Redesigning a nanobody against a Clostridium YmaF family protein

The target, a YmaF family protein from Clostridium or possibly one domain of it: MEKHSHAYSGSTTYNDGHIHHYGGVTAKAKSGVPHCHYMEGTTTYYEDHEHEYCTKTGPVIMLPNGLHYHYFETRVKLADGHIHYISGFTSAD

The starting nanobody: QVQLVESGGGLVQAGGSLRLSCAASGFTVSDFAMYWYRQAPGKEREWVAAIFSRIDLTEYADSVKGRFTISRDNAKNTVYLQMNSLKPEDTAVYYCYVYIDEDYWGQGTQVTVSA

Computed backbone of the complex, before any changes:
């Protein structure tokens, strides 16, 4: 069956005096049925650390043109004694 | 320990209403996206509704849009699913769900809608 993925990028919330950036491509999921995507990665390295994240997007959000995208939000893993949150929308596919 | 406990299920006639509750412990419901899923006999578990924490957004499966409403009460650390205009097709076990580094599911609450 056909599968697809989405691109994403953004900045973390501000905490401990800084932010990080992140970006990547979600894991693939089956097209044409209700679904979510797993996404995982590592933020940019800054202030001598980085944060890992692993989560699942929210469900399909349909656009009028028949393309769809997903909202995501999660807490990054603890590093250097603190955390940040990431949130945003994936690219349309 | 993350725990999710659903309640409020029962037997109801078509056209009726029920409100499900998901009491959470071990985390704050306002910090994470929260979801309702359901599973009918012989079918795969399907997503029903979502409420997000970082943006004021709720989303629903097409089959329940306009009939179901997800909400939360942060003071009680509880998520709700208000189900109106119930149909026999809504008969299922309903599960509360959150992802915090891994999947967490409640035990489920049975909803049975008679014709």
């Amino acid at each position: 069956m056909e599968k697809h993925s989405h691109a994403y990028s953004g900045s973390t919330t501000y905490n401990d005096g800084h932010i990080h950036h992140y970006g990547g491509v979600t894991a693939k999921a089956k097209s044409g049925v209700p679904h979510c995507h797993y996404m995982e990665g590592t933020t940019t390295y800054y202030e001598d650390h980085e944060h890992e994240y692993c989560t699942k997007t929210g469900p399909v959000i349909m656009l009028p043109n028949g393309l769809h995208y997903h909202y995501f939000e999660t807490r990054v893993k603890l590093a250097d004694g603190h955390i940040h949150y990431i949130s945003g929308f994936t690219s349309a596919d | 320990q993350v725990q999710l406990v659903e309640s409020g299920g029962g037997l109801v006639q078509a056209g009726g209403s029920l409100r499900l509750s998901c009491a959470a412990s071990g985390f704050t419901v306002s910090d994470f996206a929260m979801y309702w899923y359901r599973q009918a006999p012989g079918k795969e578990r399907e997503w029903v509704a979502a409420i997000f924490s970082r943006i004021d957004l709720t989303e629903y499966a097409d089959s329940v849009k306009g009939r179901f409403t997800i909400s939360r009460d942060n003071a009680k650390n509880t998520v709700y699913l208000q189900m109106n205009s119930l149909k026999p097709e809504d008969t299922a076990v309903y599960y509360c769900y959150v992802y915090i580094d891994e999947d967490y599911w409640g035990q489920g609450t049975q909803v049975t809608v008679s014709a």

Residues are numbered sequentially along each chain, with no antibody scheme. Nothing here is measured: every structure and every effect on binding comes from computation.

The site is mostly β-strand, with a loop running from the target's Thr57 to Val60. At the start, the binder's CDR2 lies against target Gly58, Tyr71, Glu73, Tyr85 and Ser87. CDR1 meets Glu73 and Arg75, CDR3 meets Cys54, Thr55 and Lys56, and framework Trp47 rests on the target's Pro59. This design is our first lead.

1. Would R54E together with Y99H hurt the binder's grip? Yes, predicted binding weakens greatly. In the current lead, CDR2's Arg54 lies against target Glu73, Tyr85 and Ser87, while CDR3's Tyr99 rests on target Cys54 and Thr55. The mutant has no reliably modelled position. A glutamate beside Glu73 may be repelled, but we cannot separate the two changes.

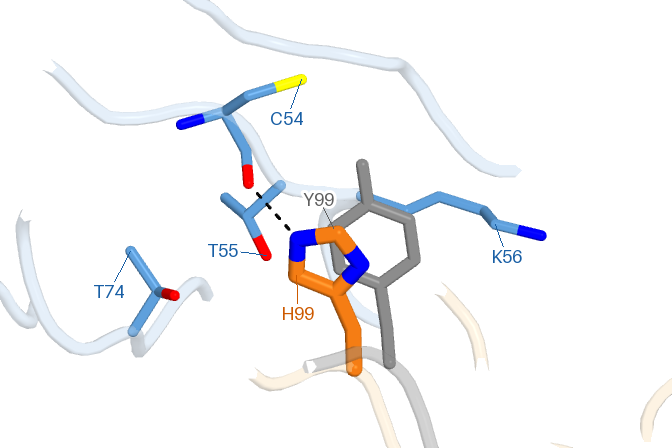
Y99H beside target Cys54, Thr55, Lys56 and Thr74, with the old side chain gray, the new one orange and the target's residues blue. Here and below, any dashes link polar atoms that lie close in one sampled model; the text follows the consensus of the predictions, so the two can differ.

2. Can you tell me whether I55G with Y99F makes a weaker binder? Yes, a weaker one is predicted. Glycine removes the CDR2 side chain that leans on target Tyr71, and phenylalanine keeps the ring of the binder's Tyr99 without its hydroxyl. The mutant's placement is uncertain, and either loss could matter.

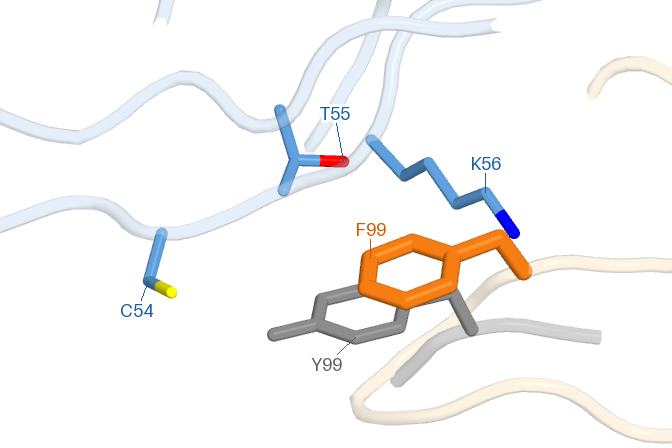
Y99F beside target Cys54, Thr55 and Lys56.

3. Should A33V with R54G be considered a gain of binding? No, a large loss is predicted. The binder's Ala33, in CDR1, and Arg54 both touch target Glu73 and hydrogen-bond to it through their backbones. Valine might crowd that spot, while glycine gives up arginine's packing and loosens the loop. With no trustworthy complex, both remain guesses.

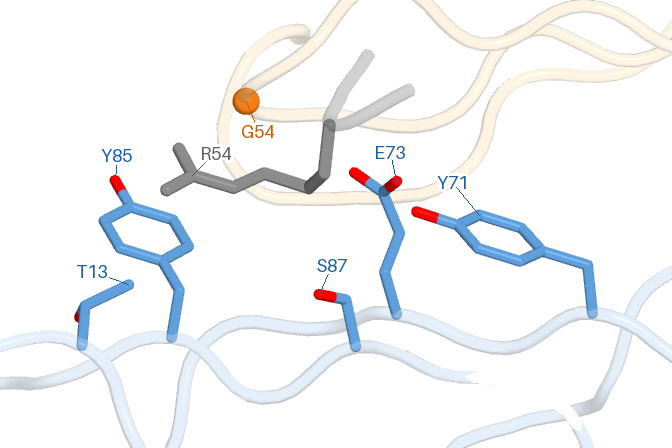
R54G with target Thr13, Tyr71, Glu73, Tyr85 and Ser87.

4. In which direction do D31E and I55G together shift affinity? Downward, by prediction. CDR1's Asp31 only grazes target Tyr85, and glutamate lengthens it while keeping the charge. Glycine again removes the side chain resting on target Tyr71. No clear binding arrangement emerges to show which change matters.

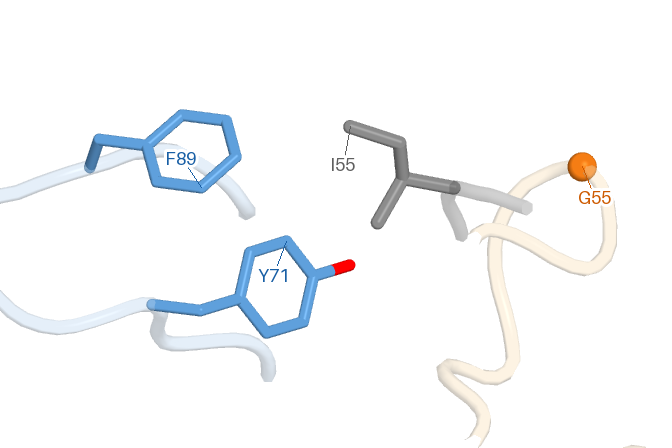
I55G beside target Tyr71 and Phe89.

5. Would S53K loosen the binder's hold? Yes, and the predicted loss is large. CDR2's Ser53 hydrogen-bonds to target Glu73 through both backbone and hydroxyl, whereas the mutant cannot be placed with any certainty. Lysine has the complementary charge, but its long chain probably does not fit where the backbone approaches so closely.

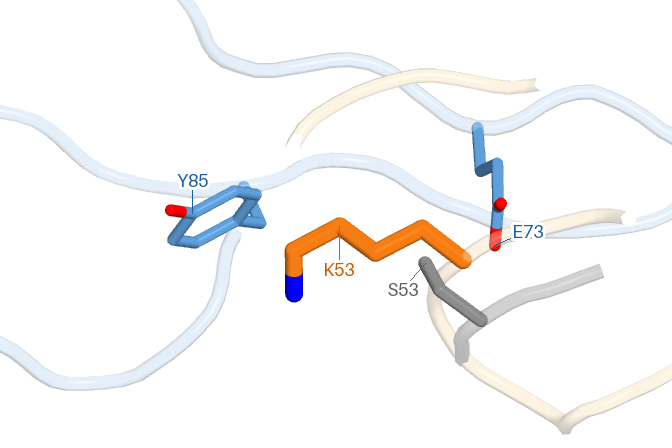
S53K beside target Glu73 and Tyr85.

6. Might F52L with D103E make this a weaker binder? Yes, weaker in the prediction. CDR2's Phe52 spreads over target Gly58, Tyr71 and Glu73, and CDR3's Asp103 forms a salt bridge with target Lys56. Both changes keep the general chemistry but alter the shape, which may be enough to upset the fit. The mutant's contacts are unresolved.

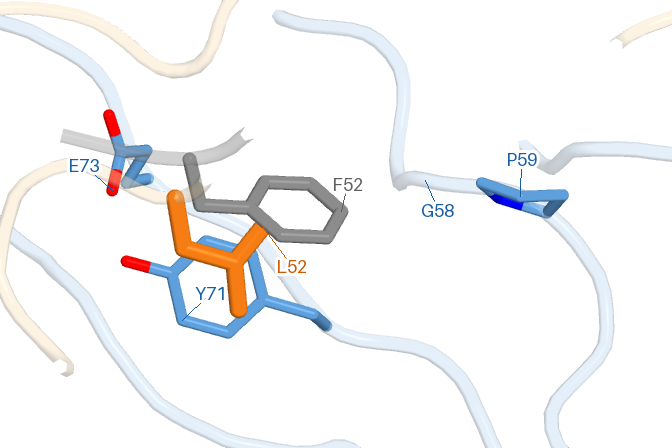
F52L among target Gly58, Pro59, Tyr71 and Glu73.

7. Does I55G alone count as a gain of binding? No, it is predicted to lose binding, and again no dependable complex appears. The binder's Ile55 probably helps by covering target Tyr71 or by steadying CDR2. This change could account for the losses in mutants 2 and 4, so the effects of Y99F and D31E remain unknown.

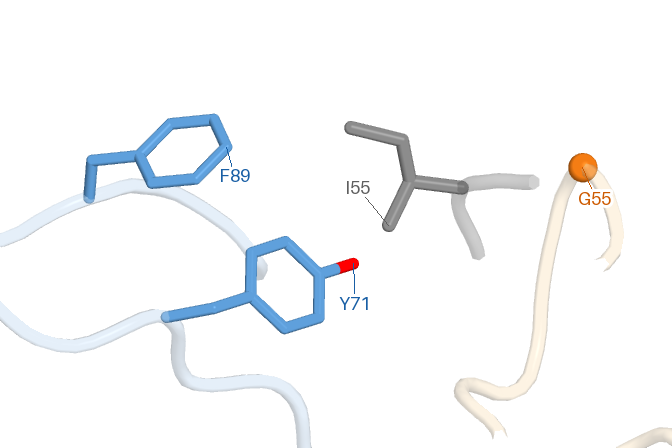
I55G laid onto the earlier design's pose, with target Tyr71 and Phe89.

8. Which way would you expect E59Q to move affinity? Upward, with a large predicted rise. The binder's Glu59, in CDR2, only brushes target Pro59 and Ile61. Glutamine rests on that proline and hydrogen-bonds to the backbone of target Pro59 and Val60. A neutral amide, able to donate as well as accept hydrogen bonds, plausibly suits this loop better than a charge. Elsewhere, binder Asp31 bonds to target Tyr85, Ala50 meets the proline and Leu57 meets target Tyr71, though binder Tyr97 stops packing against Lys56. This mutant becomes the current lead.

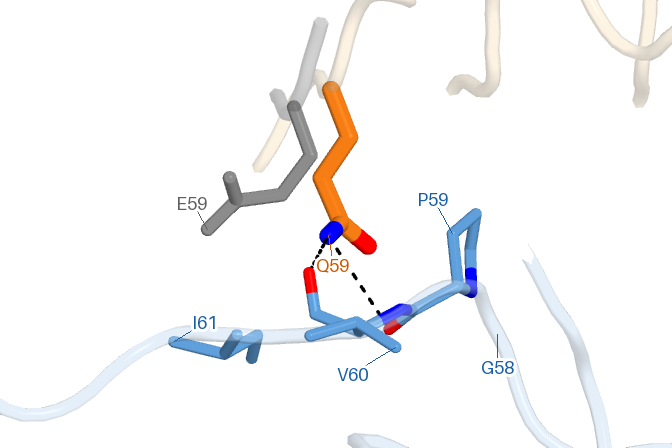
E59Q beside target Gly58, Pro59, Val60 and Ile61.

9. Would F32Y hurt the grip? No, predicted binding holds about steady. CDR1's Phe32 lies against target Arg75, while tyrosine only skims Glu73, Thr74 and Arg75. The added hydroxyl finds no evident partner, and the lighter contact seems to cost little. The current lead keeps phenylalanine.

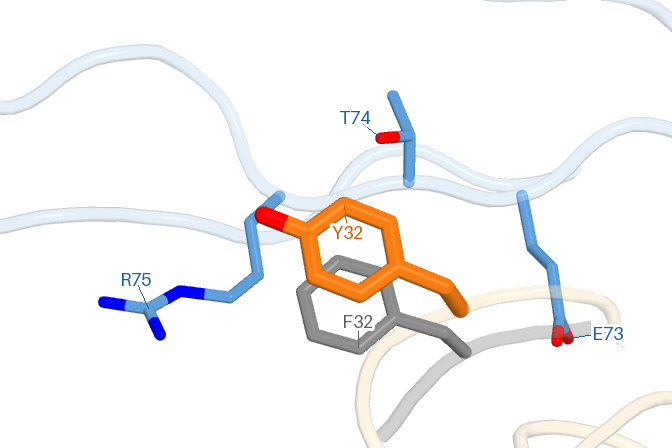
F32Y beside target Glu73, Thr74 and Arg75.

10. I wonder, does Y97D make a weaker binder? Not weaker; stronger, in fact, as modelled. CDR3's Tyr97 hydrogen-bonds to target Lys56, and aspartate turns that into a salt bridge. Binder Tyr35 now also packs against the lysine and framework Tyr37 bonds to it, while Asp103 gains a hydrogen bond to target Tyr38. Binder Ala50 eases off the target's Pro59. The smaller, charged side chain probably gives Lys56 both room and a partner. We carry Y97D forward.

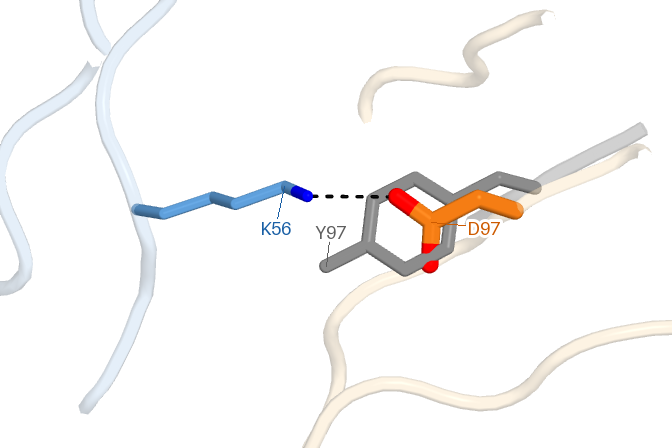
Y97D beside target Lys56.

11. Should Q59E be considered a gain-of-binding mutant? No, it loses predicted binding. The restored glutamate still touches the target's Pro59, but the hydrogen bonds to the backbone of Pro59 and Val60 vanish. This supports the idea that the loop prefers an amide to an acid, and glutamine stays.

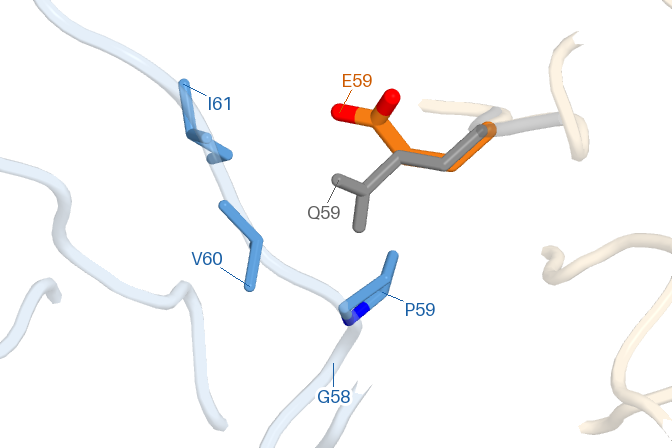
Q59E beside target Gly58, Pro59, Val60 and Ile61.

12. Where do F52Y and D101F together send affinity? Upward; it is predicted to rise. The binder's Tyr52 keeps phenylalanine's contacts with target Tyr71 and Glu73 but leaves Gly58. In CDR3, Asp101 hardly reaches target Cys54, whereas Phe101 lies across target Glu52, Tyr53, Cys54 and Lys77 and makes a backbone-to-backbone hydrogen bond with Cys54. That new patch may outweigh the loss of binder Gln59's hydrogen bonds to the loop, though neither change is tested alone. Both enter the current lead.

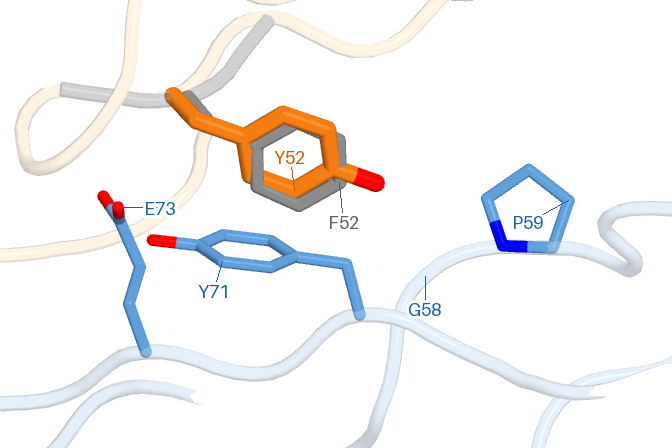
F52Y among target Gly58, Pro59, Tyr71 and Glu73.

13. Would I55F weaken the binder's hold? Yes, predicted binding falls. Phenylalanine sits on target Tyr71 as isoleucine does. Binder Ser53 picks up a side-chain hydrogen bond to target Glu73, but Phe101 loses touch with target Glu52. These shifts do not clearly explain the loss. Since glycine also fares worse, the position may favor a medium-sized hydrophobic side chain.

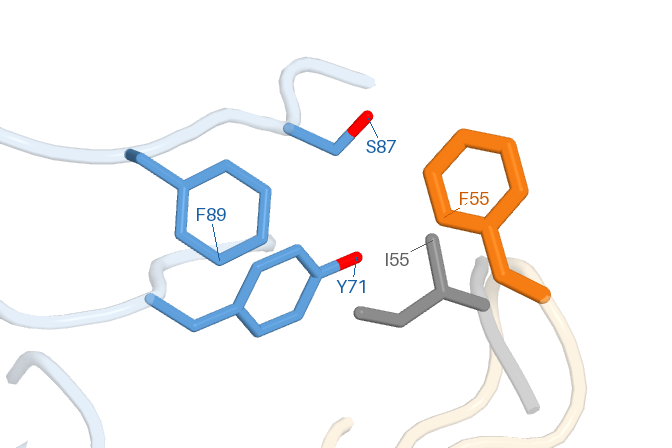
I55F with target Tyr71, Ser87 and Phe89.

14. Can you say whether A50D makes a weaker binder? Yes, a much weaker one is predicted. CDR2's Ala50 only just reaches target Pro59, and aspartate merely brushes Gly58 and Pro59. Binder Tyr52 even gains a hydrogen bond to the backbone of Gly58, so lost contacts are no explanation. More likely, the acid is shielded from water with no positive partner to compensate.

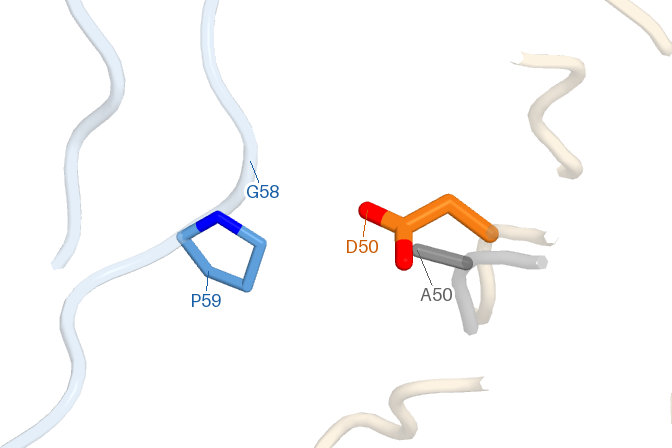
A50D beside target Gly58 and Pro59.

15. Is S53D a gain-of-binding mutant? No, it is predicted to be about neutral. In the current lead, Ser53 holds target Glu73 through its backbone alone, and aspartate keeps that bond. With an acid tolerated here and lysine costly in the starting design, size may matter more than charge. Serine stays.

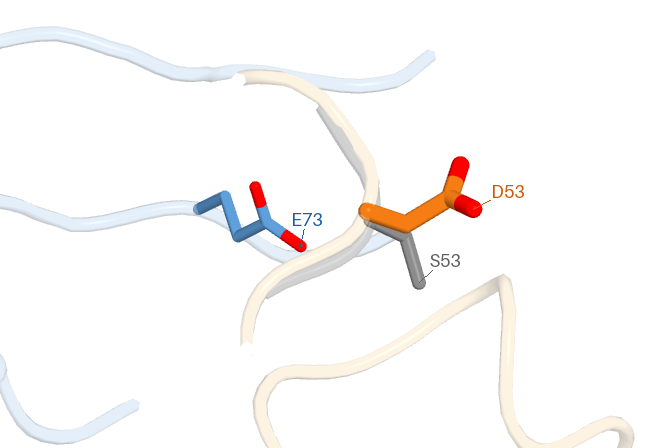
S53D beside target Glu73.

16. In which direction does L57I shift affinity? Neither; it is computed to be about unchanged. CDR2's Leu57 leans on target Tyr71, while isoleucine makes no lasting contact with the target. That contact seems dispensable, perhaps because binder Tyr52 and Ile55 already cover the same ring. Leucine stays.

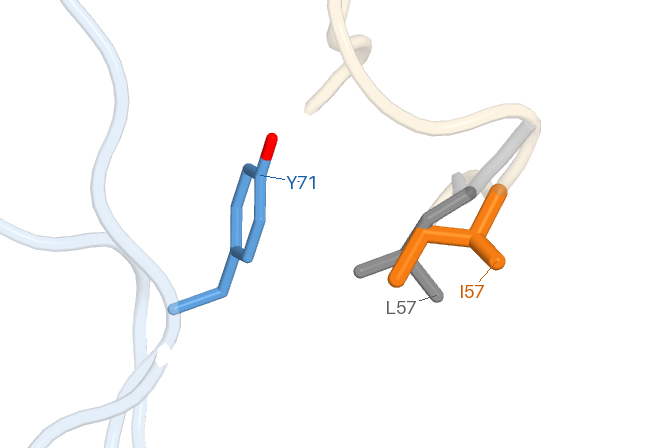
L57I beside target Tyr71.

17. Would F32Y with D103F hurt the grip? Yes, binding is predicted to weaken. The binder's Tyr32 rests on target Arg75 as phenylalanine does. Phe103 touches target Lys56 but gives up aspartate's salt bridge to it and hydrogen bond to target Tyr38, and binder Asp97 loses its salt bridge too. F32Y was neutral in an earlier lead, so the disrupted charge network is the likelier cause. Neither change is kept.

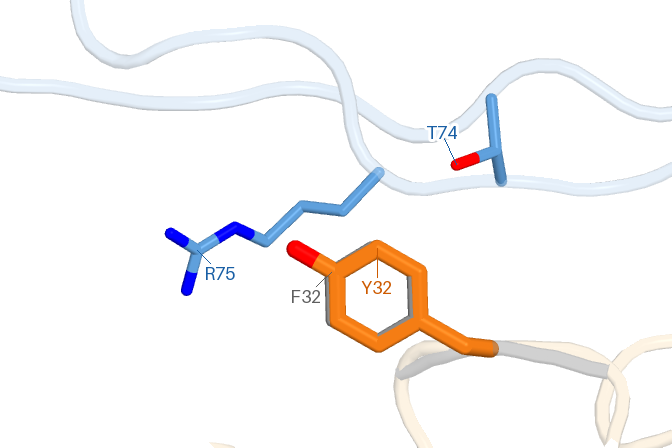
F32Y beside target Thr74 and Arg75.

The best design is mutant 12, which carries E59Q, Y97D, F52Y and D101F. Its interface is modelled with confidence, and it is predicted to bind far better than the start.

Its sequence: QVQLVESGGGLVQAGGSLRLSCAASGFTVSDFAMYWYRQAPGKEREWVAAIYSRIDLTQYADSVKGRFTISRDNAKNTVYLQMNSLKPEDTAVYYCDVYIFEDYWGQGTQVTVSA

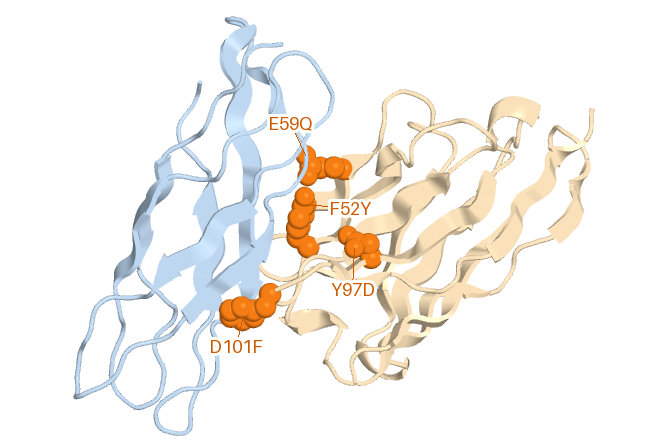
The final complex, with the target pale blue, the binder pale orange and the side chains that differ from the start as orange spheres.

So what does this target want? Around its Lys56, the predictions favor acids at binder positions 97 and 103, supported by Tyr35 and Tyr37. Along the strand bearing its Cys54, the favored design places the aromatic rings of Tyr99 and Phe101, although Phe101 is only tested alongside Tyr52. Beside the target's Gly58 and Pro59, the predictions favor uncharged residues: a small one at binder position 50 and glutamine at 59, with Trp47 retained.

Over the target's Tyr71 and Glu73, the favored binder has an aromatic residue at 52, a short side chain at 53, arginine at 54 and isoleucine at 55, with the backbone of 53 and 54 bonded to Glu73. Its Asp31 and Phe32 hold the target's Arg75, and positions 32 and 57 tolerate the conservative changes tried. The predictions argue against acids at binder positions 50 and 59, lysine at 53, and glycine or phenylalanine at 55. Less certainly, since those changes come in pairs, they also argue against replacing Arg54 or Asp103.